Interviewer: The target is hydrogenase maturation factor HypA, with this sequence: MHELSIAKSLIELACGEAEKVDRAVEAVHIKVGAMSGVVPETLVYAYEFVSQGTILEGSRLIIEDVPVTIFCQPCGKLQELSGIQSFACPECGAVSSDLRAGRELEITALEVACAAGDRG

The starting minibinder is: NNKILNKEEFIRRLRKIEKKANRELPDDKDLREKFKLFIDLLYERDLSAKEVKETAEKFFRYLKKLVKDDEKIFRIVEKIEKEVFEAFRRSLQ

Computed backbone of the complex, before any changes:
């Protein structure tokens, strides 16, 4: 799945949620795992393009990068990896296929504008 | 807001650019599909001339970021970008 399709899906979901509130959306917060197949920087550019002409136009996409976490059997604990090129434990070098984090691709929050309460 | 975009003319010009571009663009990174989606979004949405121009600017910023490490593809994208903005200018009334 390429990042334009992901951005389109995110915007459709976020627009659906934004229609439930009578407030402008200032930002959309998402989690993107390192194994999601999505480059966060490219996704931001895709979002800016695809949001034009929608109720999300001008909003920011805020991405939390989630690194890969494996369970290392020899060390007996969770180990956070710095990349996706190797699933070797950074302490002992044992390779693990037991992924516990890093595949996320989900909306976690919408930031909305404050109510214009001084309008009465 | 003195400028009016002939949107039907602009889309028609974009479809011609797309056909030409598809002969030059490789199929990696889905560049042909991305250009088609760009044209489809412009067609589907009710955008002012200013918003059409801004959408095109953001689209080409996105494409150039995507292909920045491939000099040959980057130059093809730059050529397409110039053709799109010339088509935009020609479609203003």

Designer: Every structure and binding outcome here comes from computation, not from experiment.

Interviewer: The first step is Phe59Leu, in the binder's third helix, where the phenylalanine rests against target Phe49. What happens?

Designer: Predicted affinity is lower, and the starting design remains the parent. No reliable pose emerges, but the smaller leucine may cover the target's ring less well.

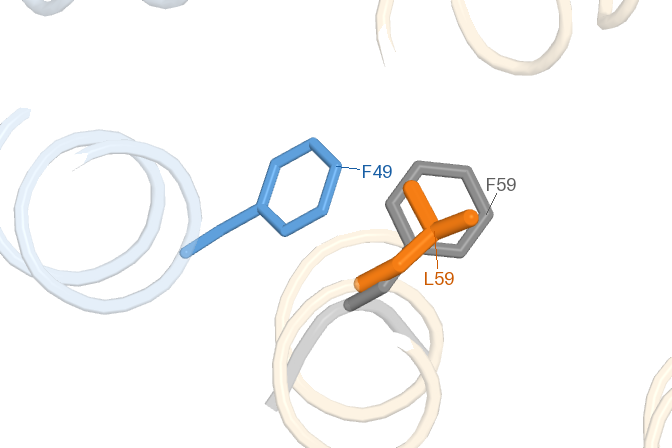
Phe59Leu beside target Phe49, with the old side chain gray, the new one orange and the target blue. These views use one predicted model apiece and draw its polar contacts as dashes; only those that persist from model to model count as bonds in the text.

Interviewer: What about Phe59Met+Tyr62Thr? Besides that Phe49 contact, this involves binder Tyr62, which hydrogen-bonds to target Glu3 and touches Leu4, Thr42, Tyr45 and Ala46.

Designer: The pair is strongly disfavored by the calculation and cannot be placed confidently. Losing both rings probably strips away packing surface, though their effects can't be separated here.

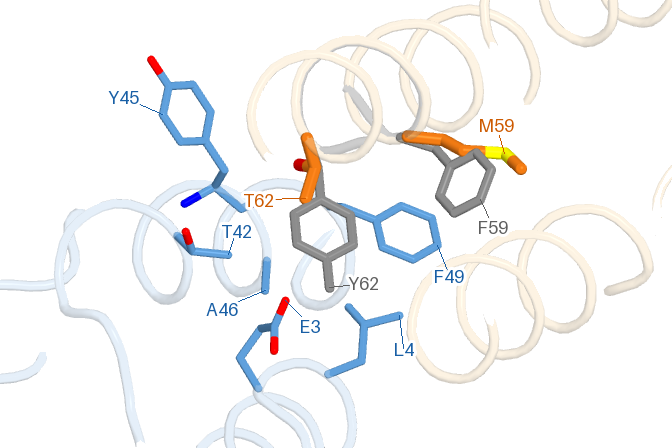
Phe59Met+Tyr62Thr overlaid on the parent's pose, with target Glu3, Leu4, Tyr45 and Phe49.

Interviewer: Next is Leu41Phe+Tyr62Val, replacing the same tyrosine and a second-helix leucine that touches target Phe49.

Designer: It underperforms badly in silico, with an uncertain pose. Valine may be too short, or phenylalanine too bulky, or both.

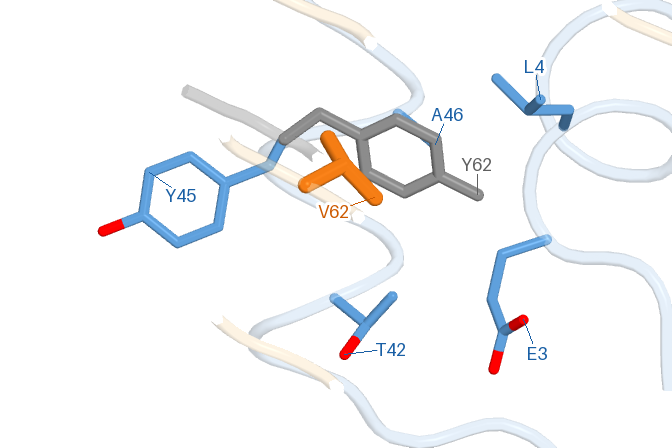
Tyr62Val with target Glu3, Leu4, Thr42, Tyr45 and Ala46.

Interviewer: And Thr55Leu? This third-helix threonine lies against target Phe49 and Gln52.

Designer: It is inferior by the score. There is no dependable structure to inspect, but this partly polar spot may suit a compact, polar side chain better.

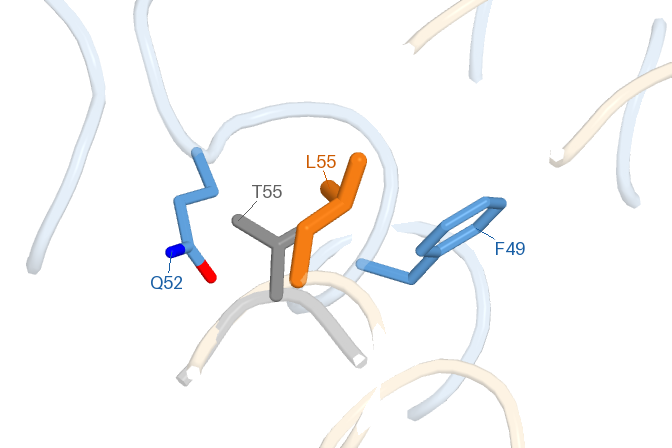
Thr55Leu with target Phe49 and Gln52.

Interviewer: Binder Arg45, in a loop, hydrogen-bonds to the backbone of target Val50 and Gln52. How does Arg45Leu fare?

Designer: Predicted affinity is much lower, and the binding geometry is unresolved. Arginine can donate hydrogen bonds to backbone carbonyls and a leucine side chain cannot, so an anchor is probably lost.

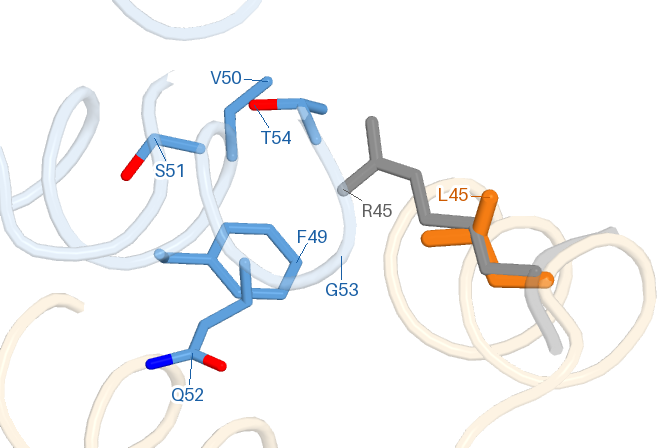
Arg45Leu overlaid on the parent's pose, with target Phe49 through Thr54.

Interviewer: What does Tyr62Thr do alone, where the tyrosine reaches from target Glu3 and Leu4 across to Tyr45?

Designer: It is far inferior by the score, with no trustworthy pose. So this substitution is costly even without Phe59Met. Threonine has a hydroxyl too, but presumably lacks the reach to bridge those target segments.

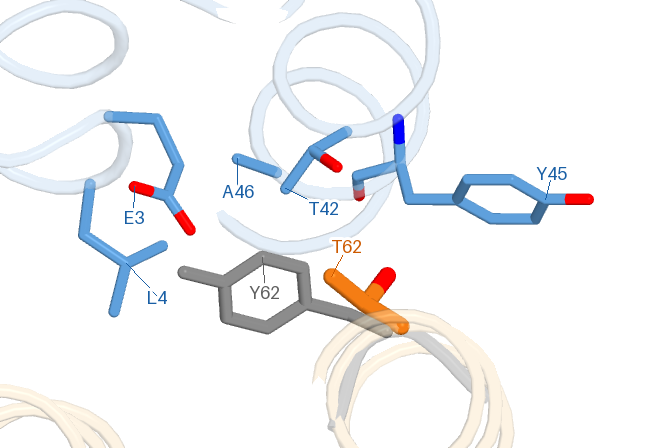
Tyr62Thr overlaid on the parent's pose, with target Glu3, Leu4, Thr42, Tyr45 and Ala46.

Interviewer: Then Tyr62Arg, exchanging the partner of target Glu3 for a long, positive side chain?

Designer: The calculation strongly disfavors it and settles on no clear placement. Length and complementary charge apparently cannot replace a flat ring on this surface.

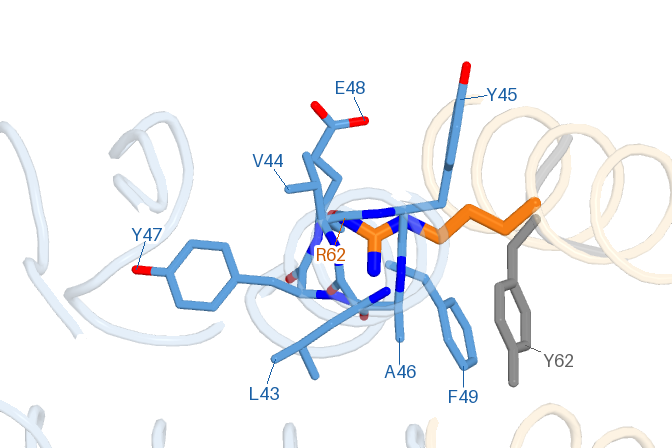
Tyr62Arg overlaid on the parent's pose, with target Leu43 through Phe49.

Interviewer: A turn further along the third helix, binder Lys65 touches target Tyr45. What about Lys65Phe?

Designer: Predicted affinity is much higher, and this becomes the parent. Phe65 keeps the contact with target Tyr45 and adds Glu41 and Thr42. A rigid, nonpolar ring probably buries more of that helix than the flexible lysine does.

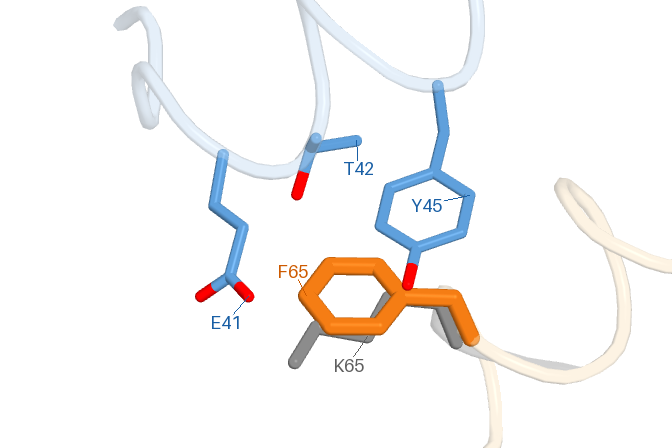
Lys65Phe with target Glu41, Thr42 and Tyr45.

Interviewer: Lys68Arg changes a binder loop residue with no persistent target contact.

Designer: It is about level by the score, so the parent stays. Arginine finds no lasting partner either and keeps the same charge, which likely explains the tie.

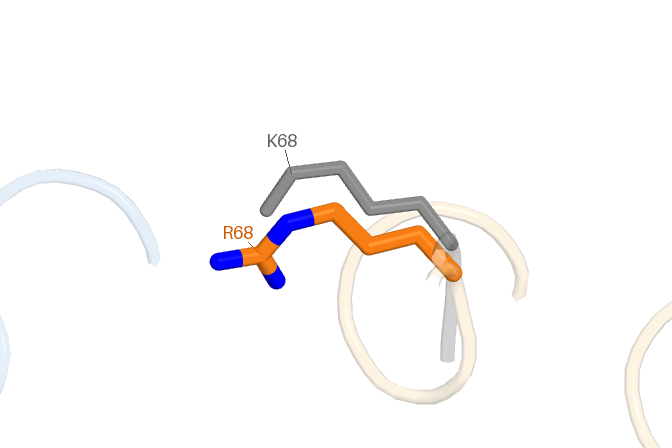
Lys68Arg, with no target residue near enough to draw.

Interviewer: Now Arg45Met+Arg61Ile. Binder Arg45 bonds to the target backbone, while Arg61, on the third helix, leans on target Tyr45.

Designer: This underperforms by a wide margin in silico. Met45 only grazes target Gln52, Ile61 still meets Tyr45, and binder Leu37 loses its contact with target Phe49. The missing backbone hydrogen bonds are a plausible cause, as with Arg45Leu, but Ile61 may contribute.

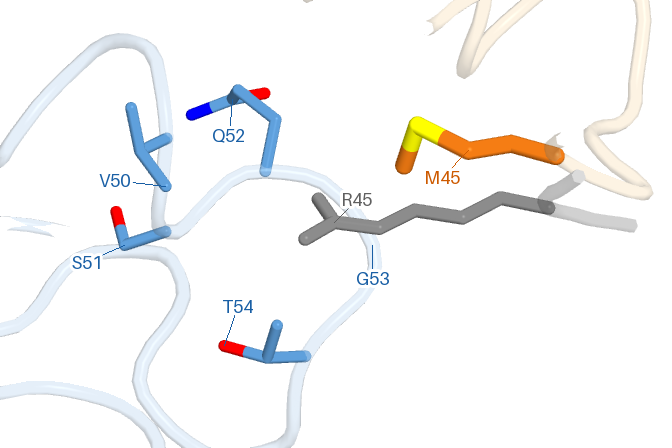
Arg45Met with target Val50 through Thr54.

Interviewer: Tyr62Phe keeps the ring and removes the hydroxyl that bonds to target Glu3. What is the result?

Designer: It is disfavored by the calculation, though less than the other replacements there. Phe62 sits against target Leu4, Thr42, Tyr45 and Ala46 but lets go of Glu3. New hydrogen bonds from binder Glu54 and Lys58 to target Gln52 don't make up the difference. I infer that ring and hydroxyl both matter.

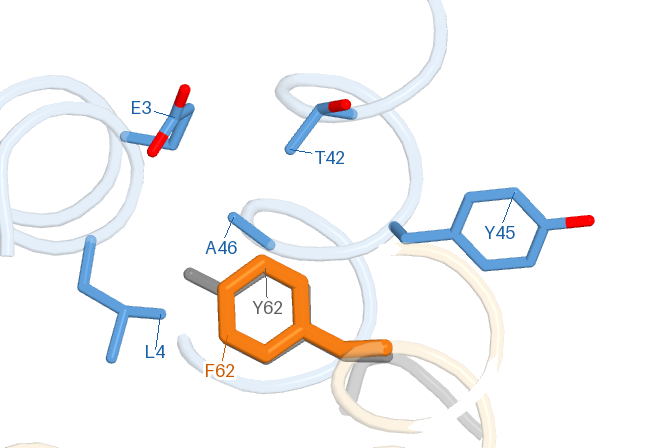
Tyr62Phe with target Glu3, Leu4, Thr42, Tyr45 and Ala46.

Interviewer: And Tyr62Val by itself? In this parent the tyrosine contacts target Glu3, Leu4, Tyr45 and Ala46.

Designer: Predicted affinity is far lower, and no convincing complex forms in the model. Valine offers neither ring nor hydroxyl, and its branched shape may also sit poorly in a helix.

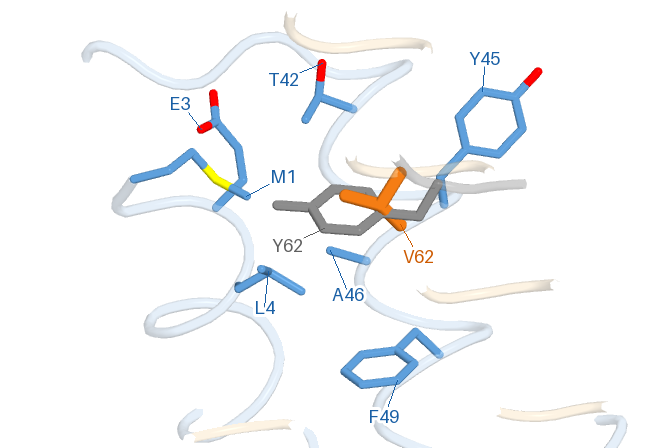
Tyr62Val with target residues including Glu3, Leu4, Tyr45 and Ala46.

Interviewer: What of Lys34Leu+Arg61Tyr? Binder Lys34, on the second helix, forms a salt bridge with target Glu3 and touches Leu4. Binder Arg61 touches target Tyr45.

Designer: The pair is markedly inferior by the score, and its pose is uncertain. Leucine cannot keep the salt bridge, which may matter, but this step isolates neither substitution.

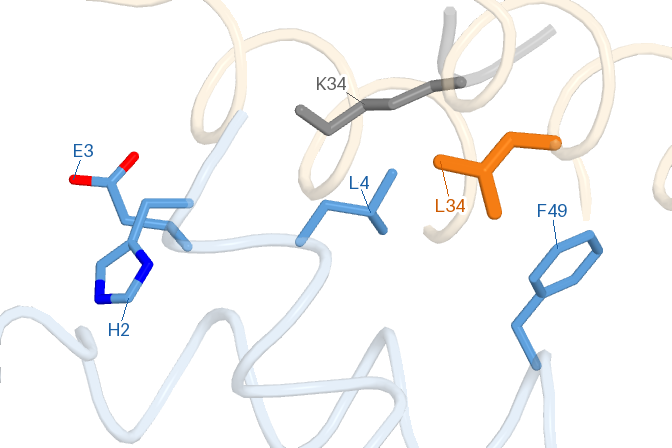
Lys34Leu with target His2, Glu3, Leu4 and Phe49.

Interviewer: Next comes Leu37Val+Phe65Leu. Binder Leu37, on the second helix, touches target Leu4 and Phe49, while Phe65 covers target Glu41, Thr42 and Tyr45.

Designer: Predicted affinity is essentially unchanged, and the parent is kept. Val37 reaches only target Leu4, Leu65 keeps the phenylalanine's partners, and binder Leu66 picks up target Thr42. Position 65 may not need a ring, although opposing effects could be cancelling.

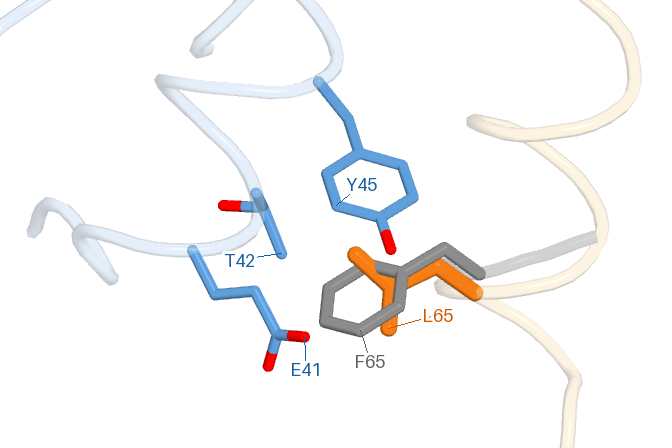
Phe65Leu with target Glu41, Thr42 and Tyr45.

Interviewer: Arg45Glu reverses the charge of the binder residue bonded to the backbone of target Val50 and Gln52.

Designer: It underperforms in silico. Glu45 makes no sustained target contact, probably because a carboxylate cannot donate those hydrogen bonds. The contacts don't explain why the penalty is milder than leucine's was on the earlier parent.

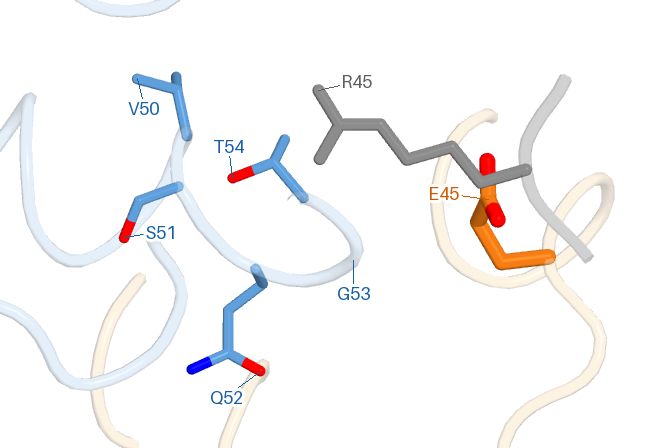
Arg45Glu with target Val50 through Thr54.

Interviewer: How about Leu37Phe, at the leucine touching target Leu4 and Phe49?

Designer: It is favored by the calculation and joins Lys65Phe in the parent. Phe37 keeps both contacts and extends to target Met1, Lys8 and Val50. The larger ring seems to fill more of the space between the target's helices.

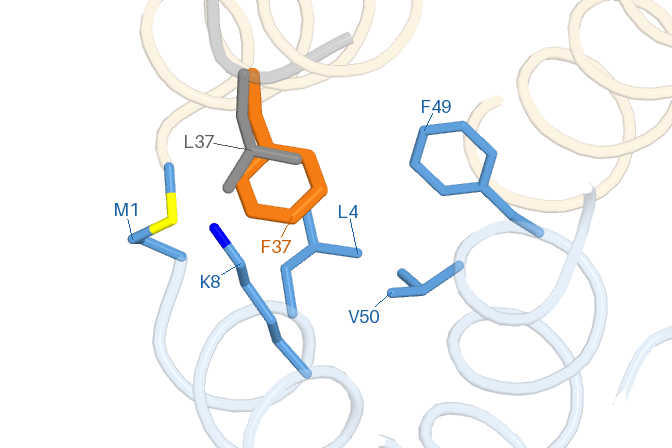
Leu37Phe with target Met1, Leu4, Lys8, Phe49 and Val50.

Interviewer: And Glu54Arg+Lys58Ala, on the binder's third helix? Glu54 sits near the like-charged target Glu57, and Lys58 lies along target Glu48, Phe49 and Gln52.

Designer: The pair outperforms the parent in silico and is carried forward. Arg54 forms a salt bridge with target Glu57, and Ala58 keeps the lysine's partners. Binder Glu51 gains contact with target Gly53, while binder Arg61 leaves target Tyr45. Turning repulsion into attraction is a likely reason, but the helix-friendly alanine may also help, and neither is tested alone.

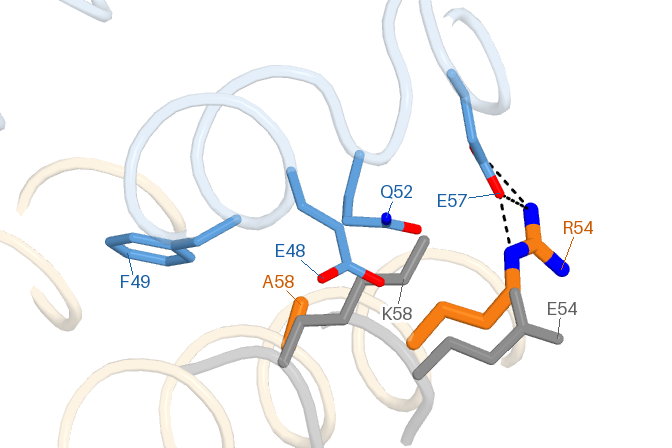
Glu54Arg+Lys58Ala with target Glu48, Phe49, Gln52 and Glu57.

Interviewer: Which design comes out best overall?

Designer: The one carrying Leu37Phe+Glu54Arg+Lys58Ala+Lys65Phe. Its predicted affinity is much higher than the starting design's, and its interface is modelled with confidence.

Its sequence is: NNKILNKEEFIRRLRKIEKKANRELPDDKDLREKFKFFIDLLYERDLSAKEVKRTAEAFFRYLKFLVKDDEKIFRIVEKIEKEVFEAFRRSLQ

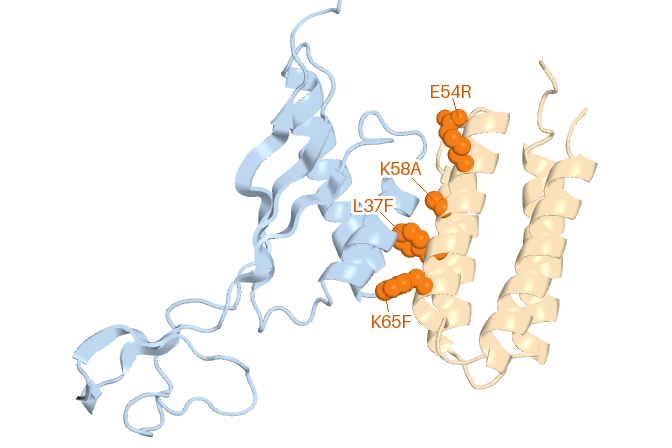
The final complex, with the target pale blue, the binder pale orange and the side chains of Leu37Phe+Glu54Arg+Lys58Ala+Lys65Phe as orange spheres.

Interviewer: So what does this target want from a binder?

Designer: The predictions favor broad nonpolar packing held by specific polar contacts. Binder Phe37, Phe38, Leu41, Thr55 and Phe59 surround target Phe49, with phenylalanine preferred over leucine at 37 and 59. Position 65 favors a sizeable hydrophobic side chain against target Glu41, Thr42 and Tyr45: phenylalanine, or possibly leucine.

Position 62 calls for tyrosine, whose ring spans target Leu4, Tyr45 and Ala46 while its hydroxyl bonds to Glu3. Binder position 45 calls for arginine, to reach the backbone of target Val50 and Gln52. Around these, the final model pairs binder Lys34 with target Glu3, Glu44 with target Lys8, Arg61 with target Glu48, and Arg54 with target Glu57. Arg54 is favored in combination with Ala58, though no step isolates any of these salt bridges.

The predictions argue against replacing binder Tyr62 or Arg45, shrinking Phe59, or putting leucine at 55. Added hydrophobic bulk seems to help where it reaches more target surface, and not where it costs a hydrogen bond.